Recognition of a four-helix bundle by a designed minibinder

The target is a four-helix bundle protein from Deltaproteobacteria bacterium RBG_16_71_12. Its site is a mostly helical surface on which aliphatic and aromatic side chains lie beside several charged ones.

Target sequence: MHHDDTRIYTKSLDLLSLCGDVIERMPPAYAFLSDQLRRASSSVTLNFSEGCGRTSKADRARFFMMARGSAKEVAAILDVGHRFRIVRDDERERGRDLCDHLAAMLYRFH

Starting binder, 86 residues: LEEIIREFRDNPDDVIDVLAEIMFELFQNRPLSAPAAQQLISALIALVMAENNGDDEDELIEKLEDLLDLLEEVIDDDDDDDDDDD

Co-folded model of the target and the binder:
């Protein structure tokens, strides 16, 4: 119920899907970058969902800010991958847009 | 290298671009061990994230020095860690 009502959850799943596509195309030589991307992108959704399950406002805010930090980390990883020419221009652009929106919404609702 | 740190203070984005280019060429031209590649990539991500977040100059330089130390070990040879283990 709550997850269906939030744009944050939908945006975080869109980010997960984009990062999954990027990870699938990464050469094996960059497995460590793909590992970091997988961890950071899933942390956005997982920390947001954990915050939604908390009854304490302070706990909820803490998890939302962790999700926000993970979104900023995803943006940095996509920037690095783009500099390594393994993340396409369109993937970097869309990923940045999703991360910026997620960071703003997570800050607003923490 | 003090010269690189001085340039970083003047224009951090330019230095980060150069270091990323060096790392890109390393990954294309040399077989790196899995731990070495992981350390280099993690250090670059940390530096980029710290700059994007507006962290203090001292924090940025510390992360730059970590990355430079790792690059020196991988590139090797001139004045690194006593040439042990090869």
């Amino acid at each position: 119920m709550h997850h269906d009502d939030t744009r944050i959850y939908t945006k975080s799943l869109d980010l997960l899907s984009l990062c999954g596509d990027v990870i699938e195309r990464m050469p094996p030589a960059y497995a460590f970058l793909s590992d970091q991307l997988r961890r950071a992108s899933s942390s956005v959704t997982l920390n947001f969902s954990e915050g939604c399950g908390r009854t304490s406002k302070a706990d909820r805010a803490r998890f939302f800010m962790m999700a926000r930090g993970s979104a900023k980390e995803v943006a940095a990883i996509l920037d690095v991958g783009h500099r390594f020419r393994i993340v396409r221009d369109d993937e970097r652009e869309r990923g940045r847009d999703l991360c910026d929106h997620l960071a703003a919404m997570l800050y607003r609702f923490h | 290298l003090e010269e690189i740190i001085r340039e970083f203070r003047d224009n951090p984005d330019d230095v980060i671009d150069v270091l990323a280019e060096i790392m890109f060429e390393l990954f294309q031209n040399r077989p790196l061990s899995a731990p070495a590649a992981q350390q280099l990539i993690s250090a670059l991500i940390a530096l980029v994230m710290a700059e994007n977040n507006g962290d203090d100059e001292d924090e940025l330089i510390e992360k730059l020095e970590d990355l430079l130390d790792l690059l020196e070990e991988v590139i090797d040879d001139d004045d690194d860690d006593d040439d042990d283990d090869d």

One stretch of the target contributes Ala29 and Tyr30 from a loop and Phe32 and Leu33 from a helix. Another runs along a helix from Gly69 to Phe84 and ends at Arg85 in a loop. In the starting design, binder helix 2 meets target Tyr30, Arg83, Phe84 and Arg85, while helix 3 covers target Phe32 and the helical face from Lys72 to Phe84. All structures and outcomes here are computed, and none is measured in a laboratory. Each mutant is made from the running best, initially the starting design, and is compared with it.

The first mutant combines the binder swaps p.Glu21Arg, p.Ala37Val and p.Leu44Glu, and is strongly disfavored by the calculation. Beforehand, Glu21 forms a salt bridge with target Arg85, Ala37 touches target Phe32, and Leu44 rests against target Val80 and Phe84. The mutant cannot be placed reliably, so its contacts are unknown. An arginine facing an arginine and a carboxylate buried among nonpolar groups are both plausible costs, but the swaps cannot be judged separately.

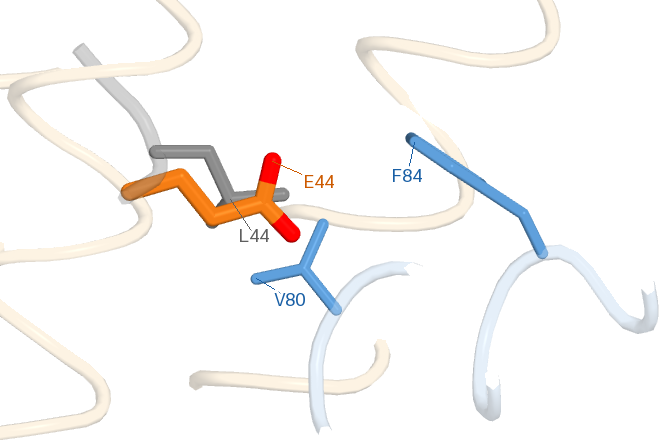
The p.Leu44Glu swap beside target Val80 and Phe84, with the old side chain gray, the new one orange and target residues blue. Throughout, dashed lines are the polar contacts of just the one model drawn; the text follows the consensus of the predictions, so the two can differ.

On its own, p.Ile16Trp is predicted to be damaging. Both side chains lie against target Arg83 from helix 2, but elsewhere binder Met49 loses its contact with target Lys72. The bulky indole may shift the way the binder sits.

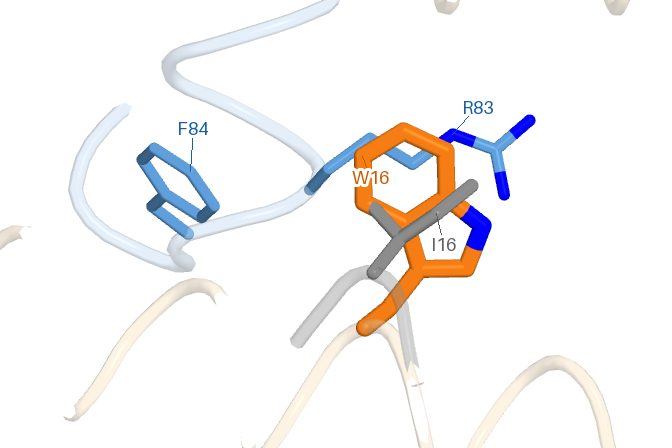
The p.Ile16Trp swap near target Arg83 and Phe84, with the old binder laid onto the new pose.

The calculation strongly disfavors p.Ile45Glu, in helix 3. The isoleucine packs against target Ile77, whereas the glutamate mutant yields no dependable complex. A charged group in this nonpolar contact would probably give up its surrounding water and receive little in return.

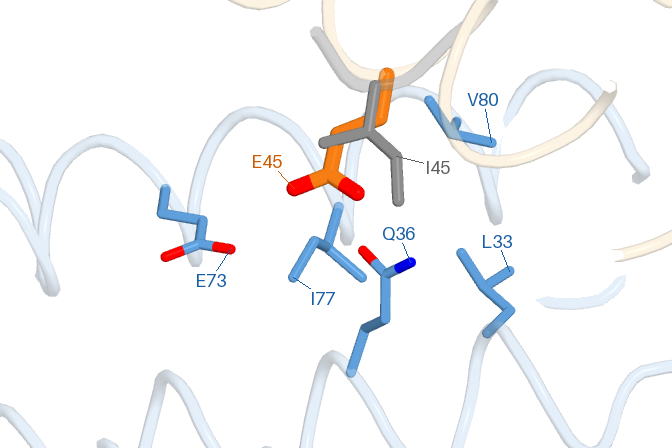
The p.Ile45Glu swap among target Leu33, Gln36, Glu73, Ile77 and Val80.

A mutant carrying p.Phe27Val, p.Ile45Ser and p.Met49Ser is predicted to be severely damaging. In the running best, Phe27 meets target Phe84, Ile45 meets target Ile77, and Met49 lies across target Lys72, Glu73 and Ala76. No trustworthy arrangement emerges afterward. Every replacement is smaller and the serines are polar, suggesting a collective loss of hydrophobic packing.

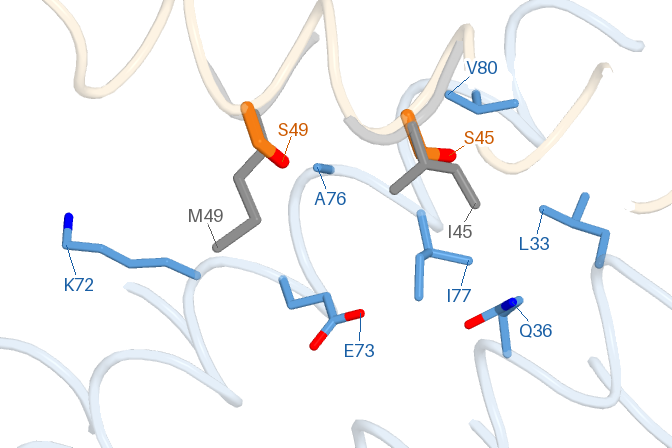
The p.Ile45Ser and p.Met49Ser swaps near target Lys72, Glu73, Ala76 and Ile77, with the mutant laid onto the earlier design's pose.

Together, p.Val48Trp, p.Met49Thr and p.Asn52Ile in helix 3 are disfavored. Trp48 keeps the valine's contacts with target Ala76 and Val80 and reaches Asp79 and Arg83 as well. Ile52 settles against target Lys72 and Ala76, where the asparagine only grazes Ala76 and Asp79. Thr49, however, retains just Glu73 of the methionine's target partners. That loss or crowding by tryptophan may outweigh the added contacts.

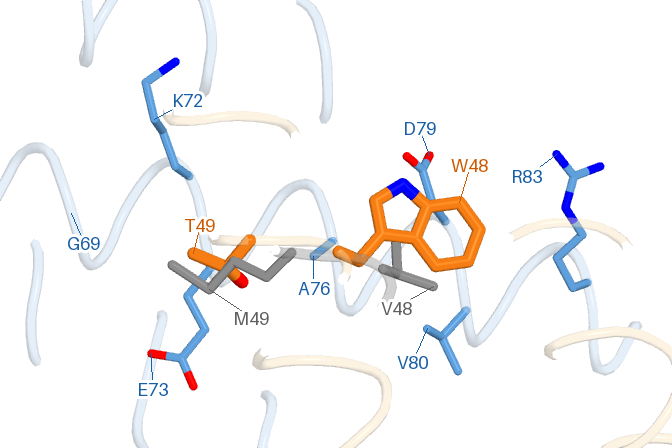
The p.Val48Trp and p.Met49Thr swaps facing target Lys72, Glu73, Ala76, Asp79, Val80 and Arg83.

The combination of p.Asp17Ser, p.Ala34Val and p.Ile45Leu is predicted to be damaging. At binder position 17, a salt bridge to target Arg83 becomes a hydrogen bond, while position 34 has no persistent contact in either form. Leu45 touches target Ala76 and Val80 in addition to Ile77, but binder Ala37 parts from target Phe32 and binder Met49 from target Lys72. Either the missing charge or a reseated helix 3 could be responsible.

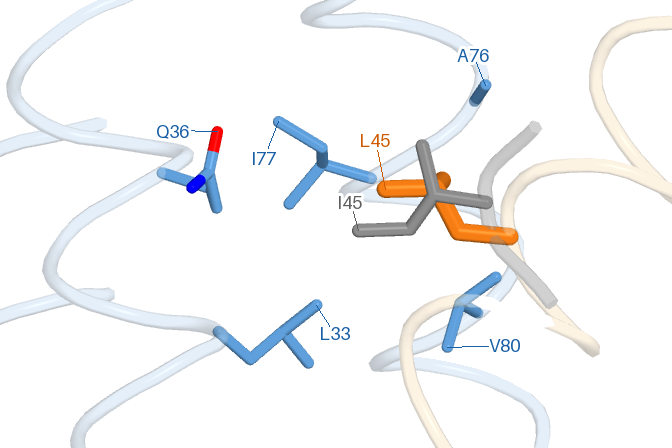
The p.Ile45Leu swap with target Leu33, Gln36, Ala76, Ile77 and Val80.

The conservative swap p.Asp13Glu, in helix 2, is favored by the calculation. Aspartate makes no lasting contact with the target, and glutamate, a methylene longer, just reaches target Arg83. Bringing a negative charge nearer the arginine may help, although so light a contact is only a partial explanation. This mutant becomes the running best.

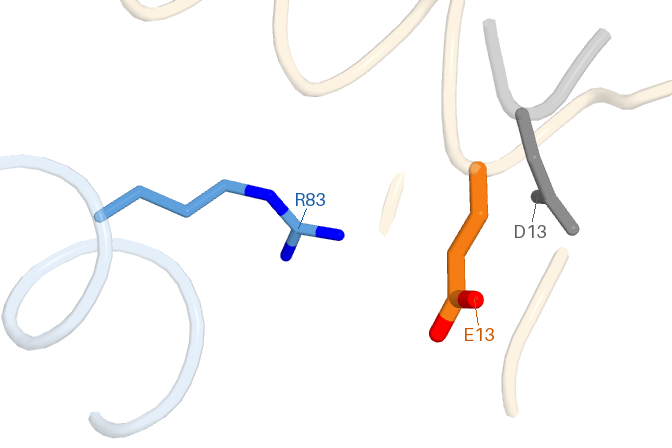
The p.Asp13Glu swap beside target Arg83.

With Glu13 in place, p.Ile16Met is disfavored. Methionine still leans on target Arg83, and binder Ala20, Phe24 and Ile45 gain contacts with target Phe84, Tyr30 and Gln36, respectively. These gains do not explain the result. Possibly the compact, branched isoleucine supports the arginine's aliphatic stem better than either a flexible chain or a large ring.

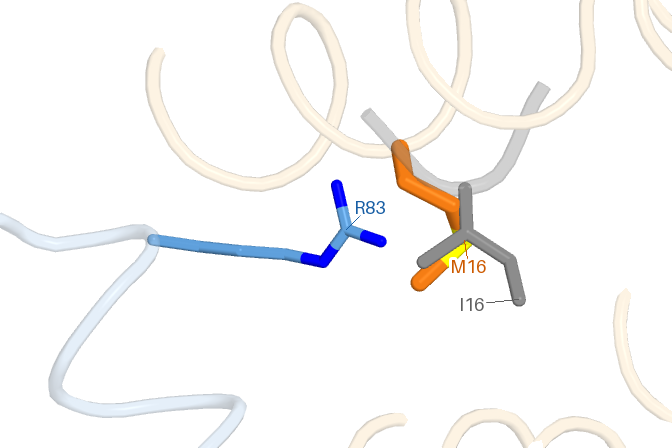
The p.Ile16Met swap next to target Arg83.

The helix 2 swaps p.Glu13Arg, p.Met23Phe and p.Phe24His are jointly predicted to be damaging. Positions 23 and 24 both stay against target Phe84, and His24 adds hydrogen bonds to target Tyr30, Arg85 and the Phe84 backbone. Target Gln36 also gains a hydrogen bond from binder Ser42 and a contact with binder Ile45. Arg13, however, puts a positive charge close to target Arg83. Repulsion there would fit the earlier preference for glutamate, though this mutant does not isolate it.

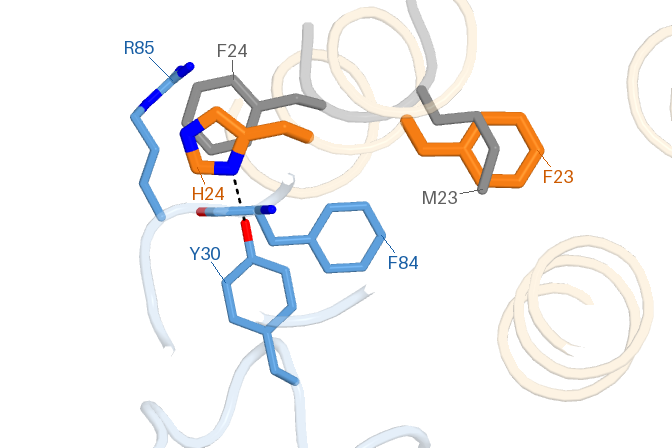
The p.Phe24His and p.Met23Phe swaps near target Tyr30, Phe84 and Arg85.

The calculation disfavors p.Val48Leu. In the running best, valine fits against target Ala76, Asp79 and Val80, whereas leucine only brushes these and Arg83. Binder Met49 also loses target Ala76, and binder Asn52 loses a hydrogen bond to target Asp79. The longer side chain seems to prop this part of helix 3 away from the surface, showing how a larger residue can pack less closely.

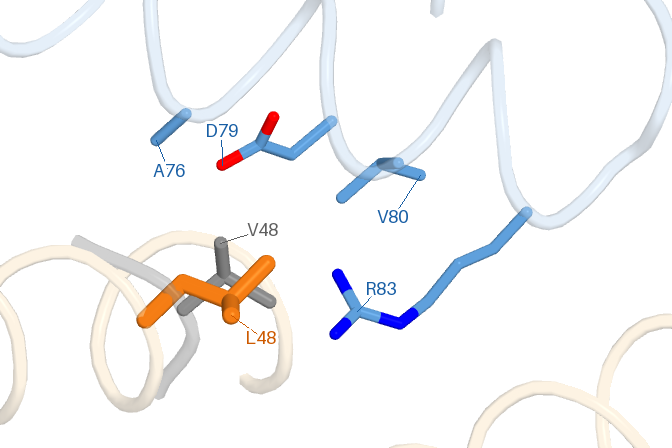
The p.Val48Leu swap facing target Ala76, Asp79, Val80 and Arg83.

Made alone, p.Ile45Phe is predicted to be severely damaging. Isoleucine sits against target Ile77, but with phenylalanine the binder has no well-defined placement. Since both residues are hydrophobic, the likely problem is shape: a rigid ring may not fit the space that holds a branched aliphatic group.

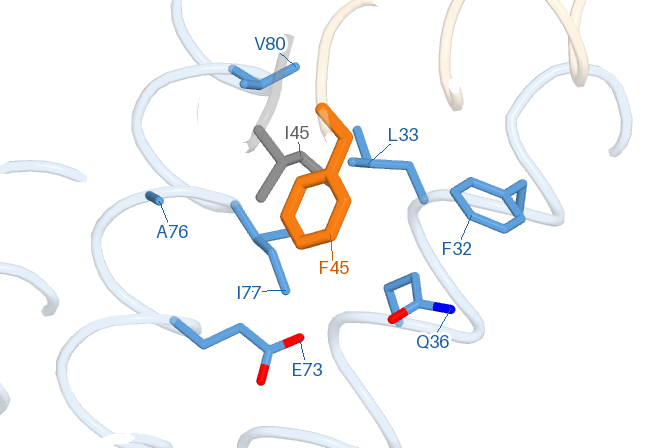
The p.Ile45Phe swap among target Phe32, Leu33, Ala76, Ile77 and Val80.

One turn along helix 3, p.Met49Phe is predicted to be advantageous. The ring keeps the methionine's contacts with target Lys72, Glu73 and Ala76, and binder Ser42 now touches target Phe32. Lysine and glutamate have hydrocarbon stems beneath their charged tips, and with the small alanine these may form a shelf suited to a flat, less flexible side chain. Phe49 joins Glu13 in the running best.

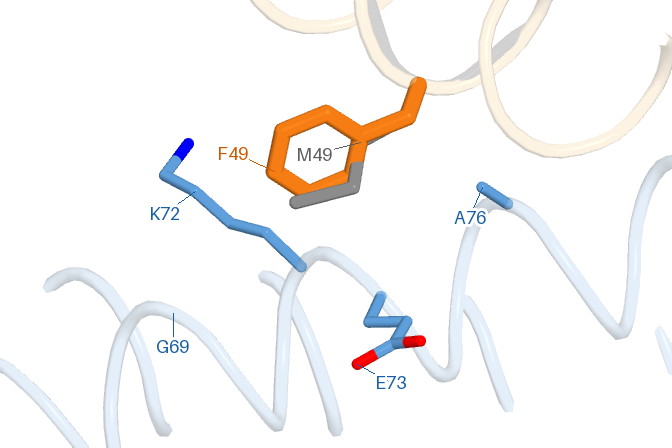
The p.Met49Phe swap with target Gly69, Lys72, Glu73 and Ala76.

In helix 1, p.Glu2Ser is predicted to be tolerated, with essentially no change. Neither residue engages the target steadily, which probably accounts for the indifference. The swap is not carried forward.

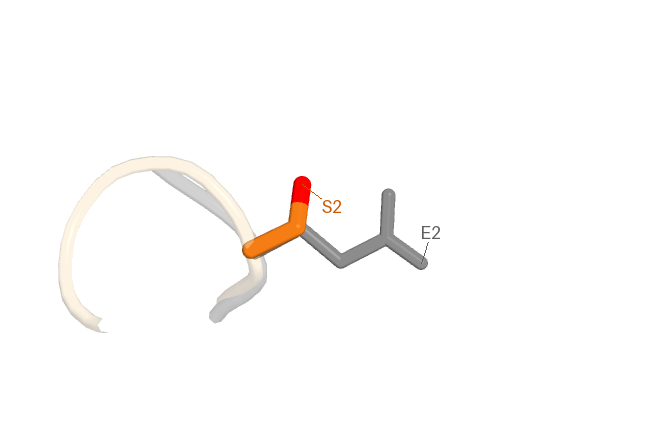
The p.Glu2Ser swap, with no target residue close enough to be drawn.

The single swap p.Asp17Asn is disfavored by the calculation. The salt bridge with target Arg83 gives way to a hydrogen bond. Because asparagine is nearly the same size as aspartate, the comparison points to the negative charge as the useful feature, in keeping with the earlier mutant that has serine here.

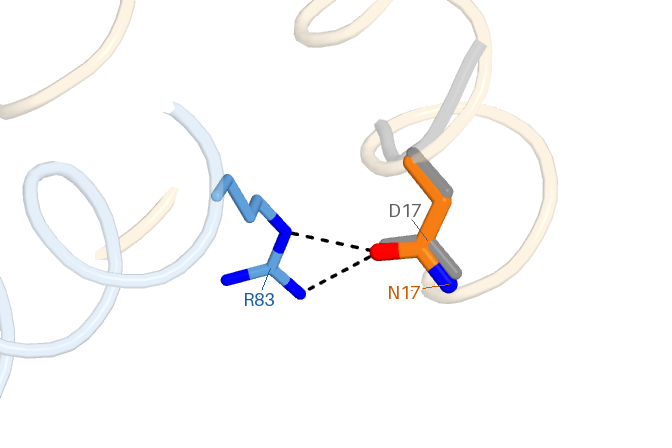
The p.Asp17Asn swap beside target Arg83.

A mutant with p.Glu21Asp, p.Phe24Leu and p.Phe27Asn is strongly disfavored. Asp21 preserves the salt bridge to target Arg85. Phe24 touches target Phe84 and Arg85 in the running best, but Leu24 keeps only Arg85. Phe27 lies against target Tyr30 and Phe84, while Asn27 merely skims Ala29 and Tyr30. Both positions thus let go of target Phe84, a plausible source of the large penalty.

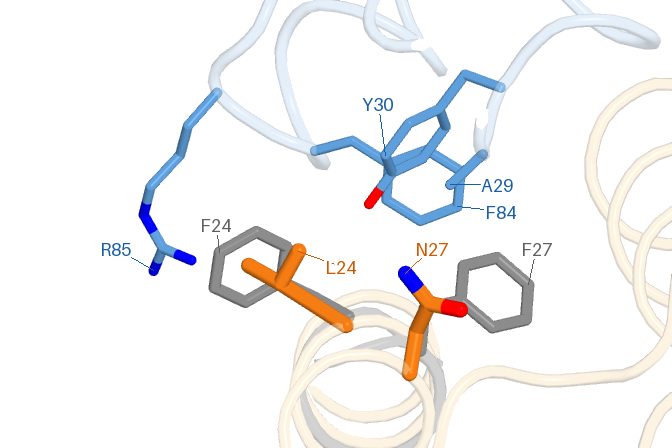
The p.Phe24Leu and p.Phe27Asn swaps near target Ala29, Tyr30, Phe84 and Arg85.

Combining p.Ala20Val, p.Phe27Gln and p.Ile45Leu is predicted to be highly damaging. The original residues contact target Arg83, the Tyr30 and Phe84 rings, and Ile77, respectively, and the mutant complex is too uncertain to read. Crowding at binder position 20, polarity at 27 and altered branching at 45 could each contribute.

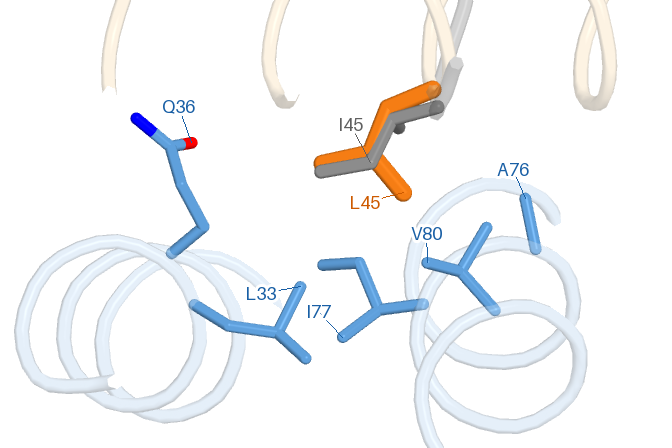
The p.Ile45Leu swap among target Leu33, Gln36, Ala76, Ile77 and Val80.

In the binder's acidic tail, p.Asp82Gly is neutral in the calculation. This loop position makes no sustained contact with the target before or after, so its charge probably matters little to recognition. The running best keeps the aspartate.

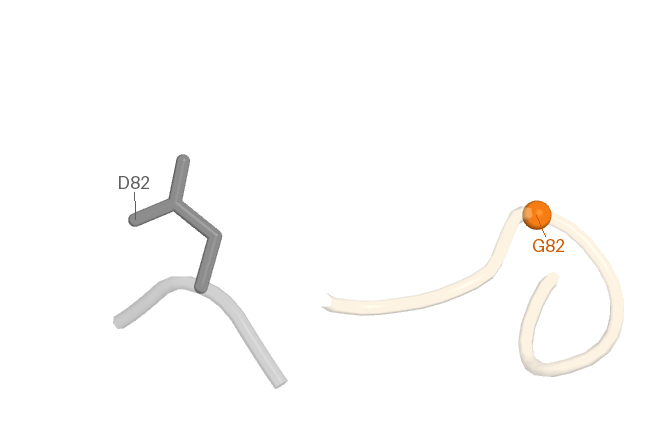
The p.Asp82Gly swap, with the old binder laid onto the new pose and no target residue near enough to be drawn.

The calculation heavily disfavors p.Ile16Arg. Isoleucine rests against target Arg83, and the arginine mutant finds no reliable position on the target. The swap would replace a nonpolar contact with a meeting of positive charges, which may be why it costs more than tryptophan or methionine does.

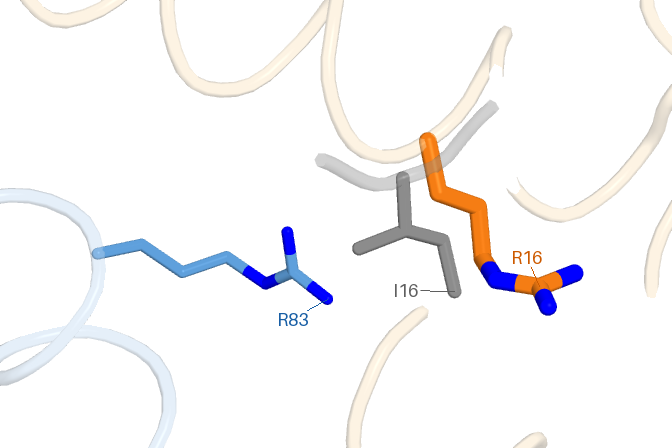
The p.Ile16Arg swap next to target Arg83.

Together, p.Phe24Lys, p.Phe27Ile and p.Gln28Glu are predicted to be advantageous. Lys24 gives up the phenylalanine's contact with target Arg85, but stays against target Phe84 and hydrogen-bonds to its backbone. Ile27 retains target Tyr30 and Phe84 and adds Ala29. Glu28 both lies against and hydrogen-bonds to target Tyr30, which the glutamine hardly reaches in the running best. Elsewhere, binder Ala20 gains target Phe84 and binder Ser42 loses target Phe32. The benefit may come from adding polar bonds while keeping the target's rings covered, though no single swap can be credited. All three are carried forward.

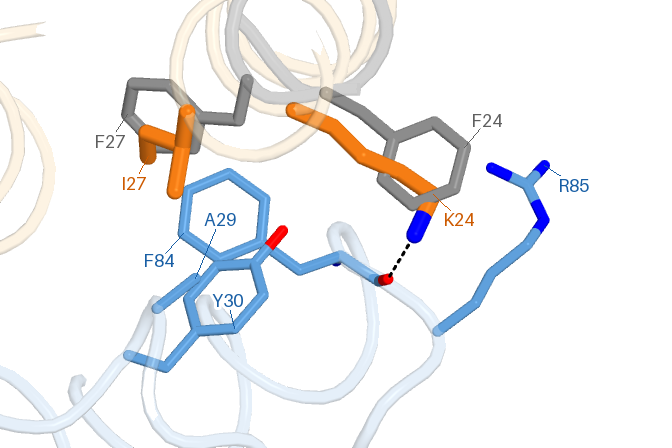
The p.Phe24Lys and p.Phe27Ile swaps with target Ala29, Tyr30, Phe84 and Arg85.

The best design overall therefore carries p.Asp13Glu, p.Phe24Lys, p.Phe27Ile, p.Gln28Glu and p.Met49Phe. The calculation strongly favors it over the start, and its interface is predicted with confidence.

Final binder sequence: LEEIIREFRDNPEDVIDVLAEIMKELIENRPLSAPAAQQLISALIALVFAENNGDDEDELIEKLEDLLDLLEEVIDDDDDDDDDDD

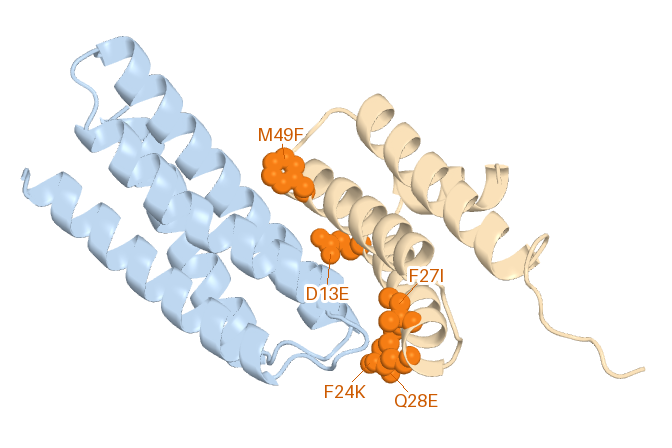
The whole final complex, with the target pale blue, the binder pale orange and the side chains that differ from the start shown as orange spheres.

Against this target, the predictions favor a closely fitted nonpolar face on binder helix 3. Ile45 meets target Leu33 and Ile77, and Val48 meets target Ala76, Asp79 and Val80. Both positions appear to need compact, branched side chains, whereas position 49 benefits from an aromatic ring over target Lys72, Glu73 and Ala76. Binder Gln38, Ile41 and Leu44 extend the modelled packing, and Asn52 and Asn53 hydrogen-bond to target Asp79 and Lys72, respectively, although none of these is tested alone.

On helix 2, the predictions favor surrounding target Arg83 with glutamate at 13, isoleucine at 16 and aspartate at 17, while binder Glu21 pairs with target Arg85. They also favor keeping target Phe84 and Tyr30 covered, as binder Ala20, Met23, Lys24, Ile27 and Glu28 do collectively without any aromatic ring. The clearest things to avoid are a carboxylate or a phenyl ring at binder position 45 and a positive charge at 16, followed by a bulkier or more flexible residue at 16, a longer one at 48 and loss of the charge at 17. Arginine at 13 and polar residues at 27 also look unfavorable, though that evidence comes only from combined swaps.